# Reshaping a minibinder on a folate enzyme's exposed strand

The surface we are looking at is an exposed strand near the target's C-terminus, with a helix on one side and proline-bearing loops on the other. It belongs to 5-formyltetrahydrofolate cyclo-ligase from Corynebacterium, and an 80-residue minibinder covers it.

The target: MEAEVSAKSALRTELVEARRALPEDQRASLNAALVSQVEHLLKPGMTVAAYNPLPSEPGGPGFITVLSSLCDTVYLPISLADGALAWSIYRGPEETTLGRLGISEPAGHREDSSILASCDYIFAPALAVHPAGFRLGKGAGYYDRALAQLPAGTATVVGVVYSHEIRSDVPAQKHDVPVEYILTENALLPAVPGSQV

The starting binder: MSFKKSEKDEEEEVRRLIRELKKLARKLKKKGKPVVIFVTRDGGHIKIVVGSKVIIYVNATDPESLRIILKRLLMYLKSR

Predicted structure:
């Protein structure tokens, strides 16, 4: 318990500190380039699930506004007390409330994670992603639980990080569900099973 | 013992990787898995289509970033 938390917690702390240390102009440039990648990816008529970035997270404060302008439906997560995610449609900043993790959450009707199978893309947050697609999240396991029930061949799962956060030292465990693609400011990159690069 | 790598050498490696991608794309097309590669002149932007579902837009201009991205794309396509 303590050793397992310590090992991943140290890496998480390093990655969080590195994001906070990014100069603001560099962060803005990375976020603009990442938004440009999303603009090439999304089309009208699509449904996506995404996250609402904290200030230091990839995409920045305008991310959800861009997503909602590019496609028909954007689901955002609602963190539940039991460690599950529910999902509601983003309908603008005036239709949000502050959630249990201090993140703005949509206020409307809630769906369980079975709705993810009807999405074209799921943009999953991560602090780092292994070249083979394993995510290192903030440690609460919300996305791992939500993605574990996703039927194969449905939505395309995309991990979102800055390009320097593709890391071969991200641990992978038997139960981990890898993402199919890694979205960075430079490209949408396929995850490659067995890759160390 | 150590070499000073020239800008020309790095650009040649990127061109070599692009040629390899194009060769592999032709192989995949014969298997019914079309891959389209565009290289634009305004900074080396590359558009890649893998099947009909995903479009990959490469927005990197320095040879080192391009080399890393292209090597990953080659690894991915070879595993198909």
């Amino acid at each position: 318990m303590e050793a397992e938390v310590s090992a991943k917690s140290a890496l998480r702390t390093e990655l969080v500190e590195a994001r906070r240390a990014l100069p603001e102009d560099q962060r803005a440039s990375l976020n603009a380039a990442l938004v440009s990648q999303v603009e090439h990816l999304l089309k009208p008529g699509m449904t996506v699930a995404a996250y609402n970035p904290l200030p230091s997270e990839p995409g920045g404060p305008g991310f959800i506004t861009v997503l909602s302008s590019l496609c028909d439906t954007v689901y955002l997560p609602i963190s539940l007390a039991d460690g599950a995610l529910a999902w509601s449609i983003y309908r603008g900043p005036e239709e949000t409330t502050l959630g249990r993790l201090g993140i703005s959450e949509p206020a409307g009707h809630r769906e369980d994670s079975s709705i993810l199978a009807s999405c074209d893309y799921i943009f999953a947050p991560a602090l780092a992603v292994h070249p083979a697609g394993f995510r290192l999240g903030k440690g609460a396991g919300y996305y791992d639980r939500a993605l574990a029930q996703l039927p194969a061949g449905t939505a395309t799962v995309v991990g979102v990080v800055y390009s320097h956060e593709i890391r071969s030292d991200v641990p992978a465990q038997k139960h981990d569900v890898p993402v199919e693609y890694i979205l960075t400011e430079n490209a949408l990159l396929p995850a490659v099973p067995g890759s160390q690069v | 013992m150590s070499f000073k790598k020239s800008e020309k050498d790095e650009e040649e490696e990127v061109r070599r990787l692009i040629r390899e991608l194009k060769k592999l794309a032709r192989k995949l097309k014969k298997k019914g898995k079309p891959v389209v590669i565009f290289v634009t002149r305004d900074g080396g932007h590359i558009k890649i289509v893998v099947g009909s579902k995903v479009i990959i837009y490469v927005n990197a201009t320095d040879p080192e970033s391009l080399r890393i991205i292209l090597k990953r794309l080659l690894m991915y396509l070879k595993s198909r």

All the structures and binding effects here come from computation, with nothing measured in the lab.

The binder's third strand lies against target H40, Y181 and N186 through L188, while its second helix covers target P131, L189, P190 and V192. Each variant makes swaps in the template, our best design so far, and is compared with it. Residues belong to the binder unless I label them as the target's.

## V54->M + Y76->H

This pair ranks far worse. In the template, V54 rests on target Y181 and Y76 on target P190. The variant has no reliable pose, so we can only suspect that flexible methionine or smaller, more polar histidine fits these ring surfaces poorly.

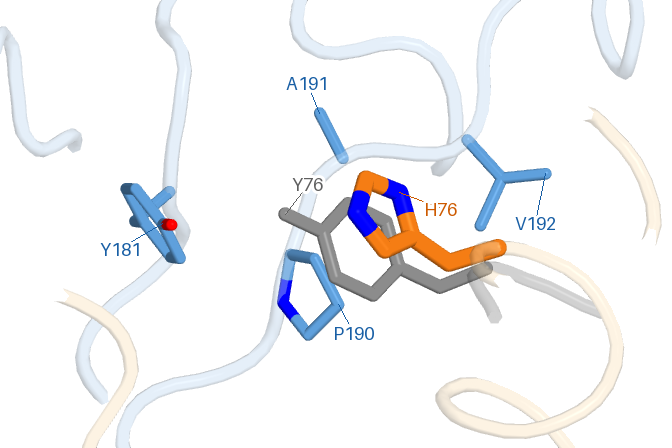
Y76->H near target Y181, P190 and V192, with the old side chain gray, the new one orange and target residues blue. Only one of the repeated predictions is pictured each time, with dashes for its possible hydrogen bonds; only those that persist from model to model count as bonds in the text.

## I56->Y + Y57->Q

The modelled interaction gets much weaker. I56 starts against target L188, while Y57 leans on target H40 and hydrogen-bonds through its backbone to target Q37. Adding a ring at one position and removing its neighbor's leaves no credible placement, and either swap could be responsible.

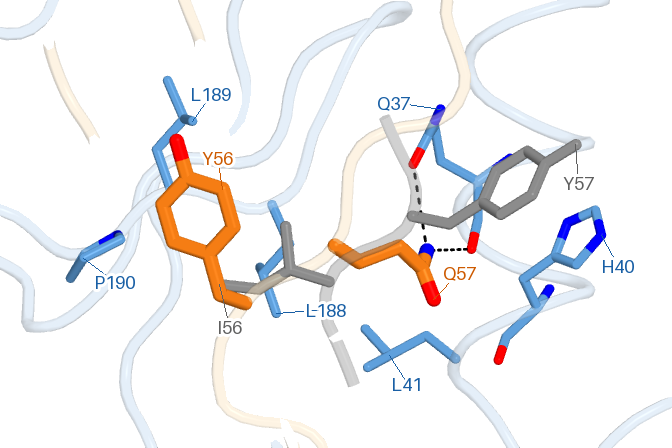
I56->Y and Y57->Q beside target Q37, H40 and L188.

## N59->T + I69->Q

Predicted affinity falls sharply, and the binder's position becomes uncertain. N59 had a backbone hydrogen bond with target N186, and I69 touched target L189. Threonine could make the same backbone bond, so the contacts alone do not explain the loss.

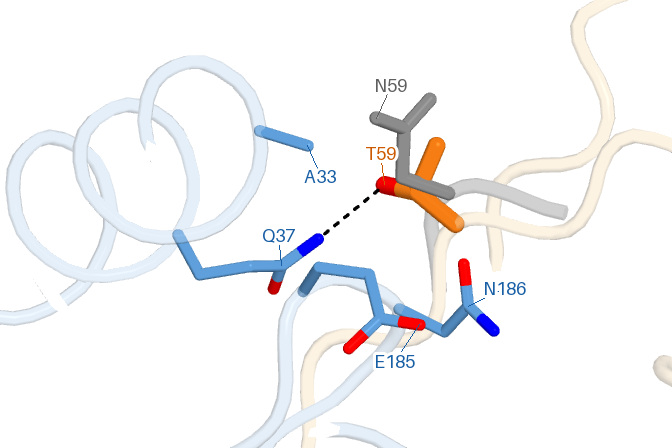
N59->T near target E185 and N186.

## K47->E + I69->A

These swaps are predicted to be very harmful. K47, on the second strand, has no lasting target contact, and alanine may be too short to reach target L189. Without a dependable pose, we cannot separate that shortening from the charge reversal.

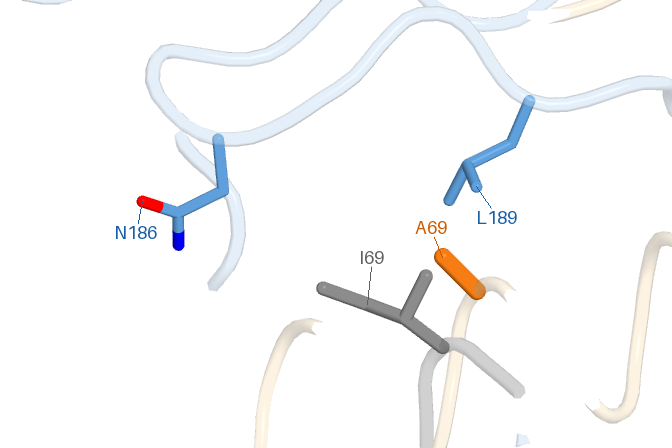
I69->A beside target N186 and L189.

## V54->I + Y57->R

This variant ranks worse and has no trustworthy pose. Isoleucine adds just one carbon beside target Y181, whereas arginine replaces the ring on target H40 with a flexible, charged chain. That larger change is the likelier culprit, though unproven. The starting design remains our template.

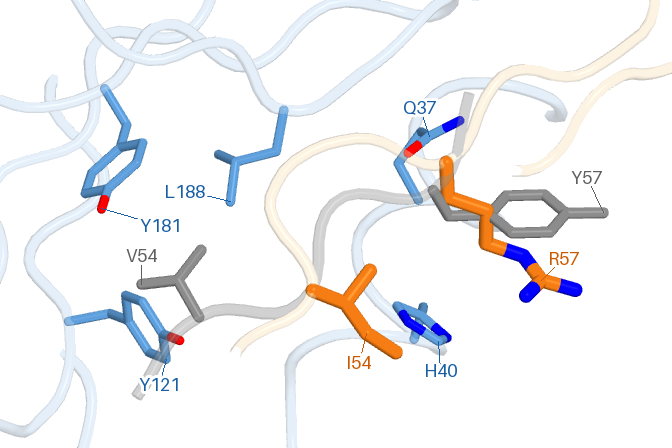
V54->I and Y57->R with target Q37, H40 and Y181.

## I69->N + R72->H

The modelled interaction gets much stronger, and this becomes the template. N69 still touches target L189. R72 used to hydrogen-bond to the backbone of target P131 and V197. H72 instead bonds to the backbone of target P190, keeps the packing against target P131 and L189, and adds target V192. A compact ring with polar nitrogens plausibly suits this nook, although the two swaps share the credit.

The binder also shifts. K53 gains target Y121, T156 and Y181, while V54 leaves target Y181 and N59 loses its backbone bond. Backbone pairing now joins I55 to target L188 and Y57 to target N186.

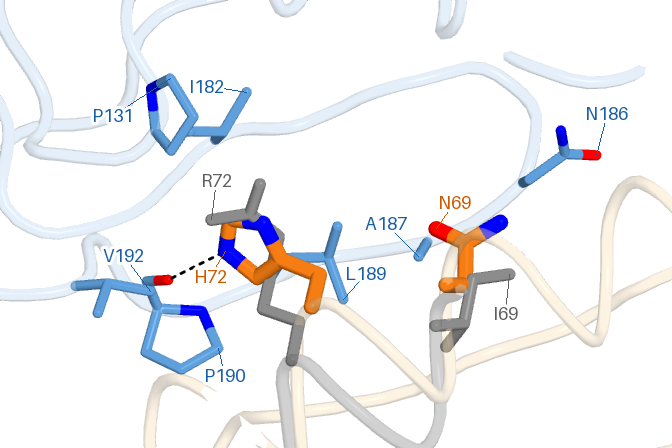
I69->N and R72->H among target P131, L189, P190 and V192.

## D42->E + I56->S

This pair is predicted to be harmless, ranking about level, so the template stays. On the first strand, D42 only grazed target H40, and E42 has no steady contact. S56 trades isoleucine's packing on target A187 for a hydrogen bond to the backbone of target L188. K53 loses its contacts, but H45 bonds to target Q37, and Y57 and N59 gain backbone bonds. The gains and losses may simply cancel.

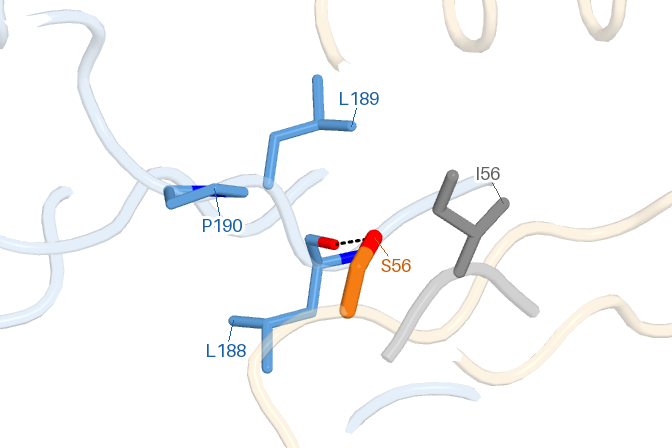
I56->S near target L188, L189 and P190, with the old binder overlaid on the new pose.

## I55->L + Y57->Q

Predicted affinity drops steeply. L55 loses the backbone bond to target L188 and merely brushes it and target Y181. Q57 still touches target H40 and even hydrogen-bonds to it, but loses target Q37 and switches backbone partner from target N186 to L188. The strand seems to have slipped, perhaps because leucine favors strands less than isoleucine does, or because the tyrosine ring is gone.

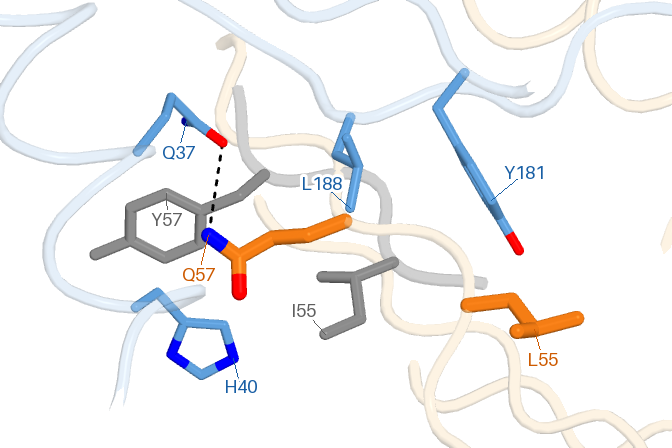
I55->L and Y57->Q near target Q37, H40 and L188, with the old binder superimposed on the new pose.

## I55->V + Y57->D

Here the design ranks far worse, with no convincing pose. Both positions supplied backbone bonds to the target strand. Valine keeps isoleucine's branched shape, so suspicion falls more on aspartate, which is short, charged and a poor strand former.

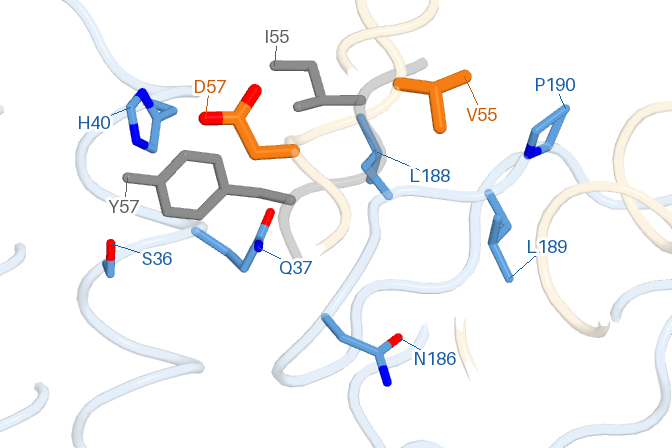
I55->V and Y57->D beside target H40, N186 and L188.

## K47->R + K53->I

The modelled interaction weakens. R47 loses lysine's faint contact with target H40. K53 lay against target Y121, T156 and Y181, whereas I53 sits on target P190 in a shifted pose. I55 loses its backbone bond, and new bonds from I56 to target N186 and S65 to target E185 apparently do not compensate. Lysine's long reach may help position the strand.

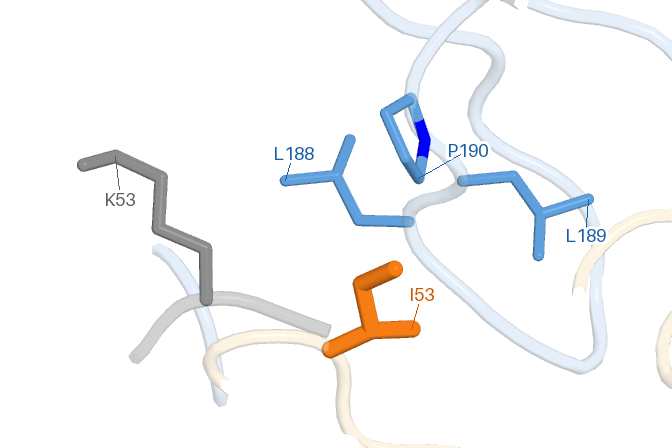
K53->I near target L188, L189 and P190, with the old binder placed over the new pose.

## Y57->F + V58->F

Predicted affinity falls. F57 keeps a ring on target H40, but loses the bond to target Q37 and pairs with target L188 instead of N186. V58 packed against target N186, which the bulkier F58 only skims. The binder moves and I55's backbone bond goes, so a ring at 57 does not by itself secure the arrangement.

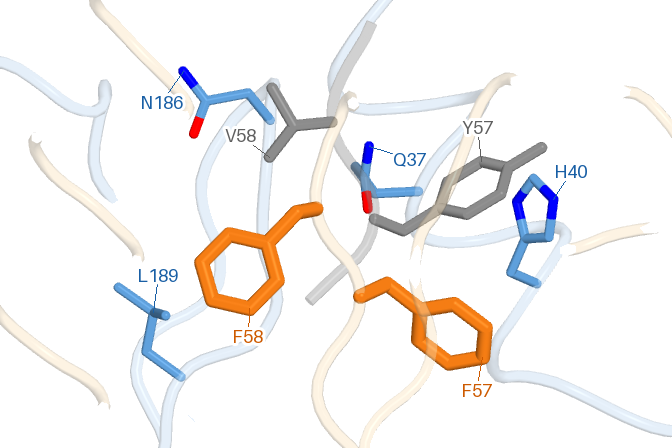
Y57->F and V58->F near target H40, N186 and L189, with the old binder overlaid on the new pose.

## Y57->Q + Y76->W

This combination is predicted to be very harmful. W76 keeps target P190 and extends to target V192, but the pose shifts and K53 loses its contacts. Q57 stays on target H40, again losing target Q37 and pairing with target L188. Every variant carrying Q57 fares badly, which casts suspicion on glutamine without clearing tryptophan.

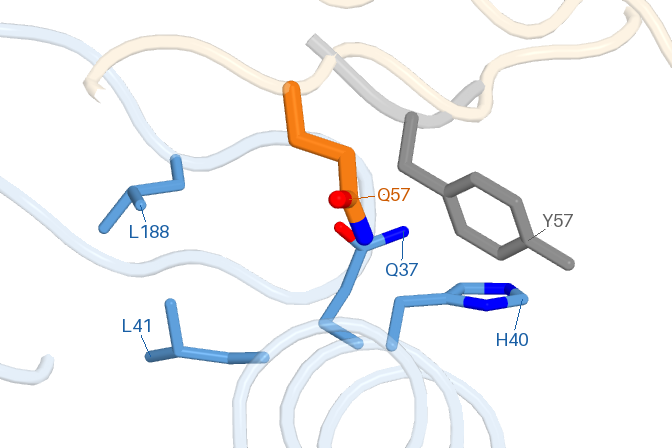
Y57->Q among target Q37, H40 and L188, with the old binder superimposed on the new pose.

## Y57->F + Y76->H

The variant ranks far worse and cannot be placed reliably. It alters the rings on target H40 and P190 together. Both swaps have appeared in other unfavorable pairs, so even these modest changes may disturb the fit.

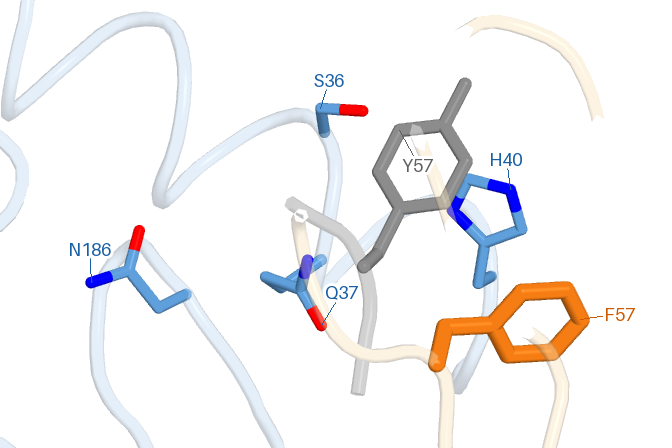
Y57->F near target Q37, H40 and N186.

## K53->V + I56->Y

The modelled interaction becomes far weaker, with no settled pose. Valine lacks lysine's reach toward target Y181, and tyrosine puts a large ring where I56 met the small target A187. Crowding would fit both failures with Y56 and the tolerance of serine, but it remains an inference.

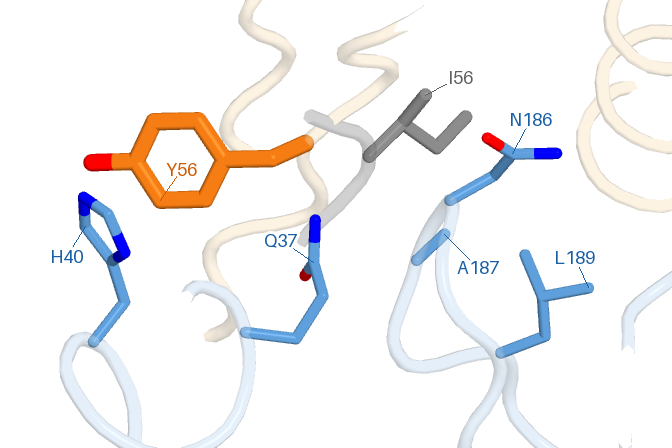
K53 is swapped alongside I56->Y, which is shown near target N186, A187 and L189.

## D9->E + M75->A

These swaps are predicted to be helpful, and they enter the template. Position 9, on the first helix, has no steady target contact before or after. A75 still touches target V192, so a methyl group appears sufficient there. V54 moves from target P190 to H40, and K53 keeps target Y181 while losing target Y121 and T156. Trimming methionine might let the helix settle, but neither swap is isolated and the contacts offer no clear explanation.

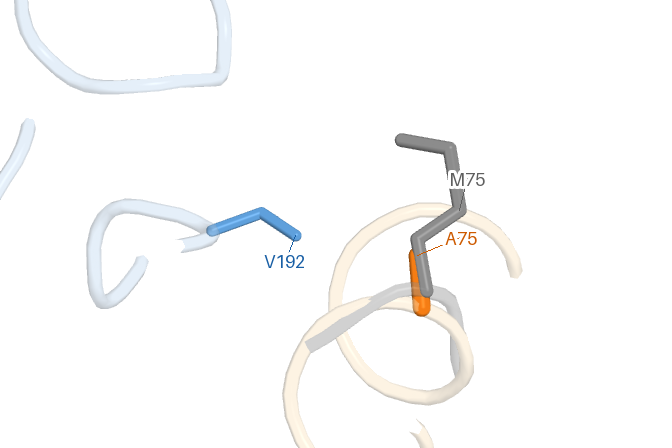
M75->A beside target V192.

## What this target wants

The best design carries D9->E + I69->N + R72->H + M75->A. It ranks far better than the start, and its interface is predicted with confidence.

Its sequence: MSFKKSEKEEEEEVRRLIRELKKLARKLKKKGKPVVIFVTRDGGHIKIVVGSKVIIYVNATDPESLRINLKHLLAYLKSR

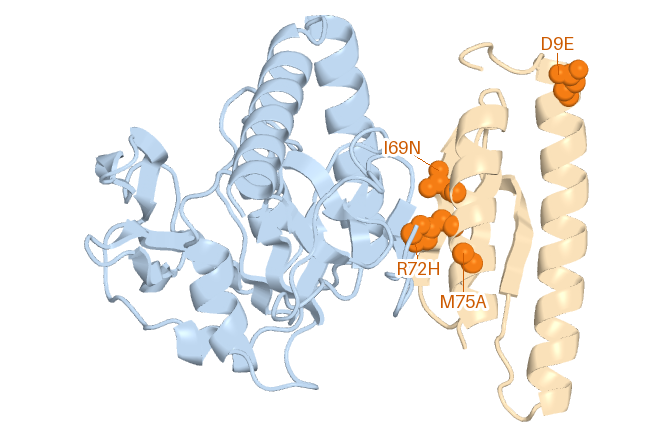
The complete final complex, with the target pale blue, the binder pale orange and side chains changed from the start as orange spheres.

The predictions favor a binder strand paired with the target's, through backbone bonds from I55 to target L188 and from Y57 to target N186. They favor branched, strand-forming residues at 54, 55 and 58, a long lysine at 53 reaching target Y181, and tyrosine at 57 against target H40.

On the helix, they favor compact side chains: asparagine at 69 on target L189, histidine at 72 bonding to the backbone of target P190, and alanine at 75 on target V192. Tyrosine at 76 completes the cover over target P190.

They argue against replacing either tyrosine, shortening K53, or adding bulky rings at 56 and 58. Since every swap comes with a partner, these preferences are firmer for the combinations than for any single residue.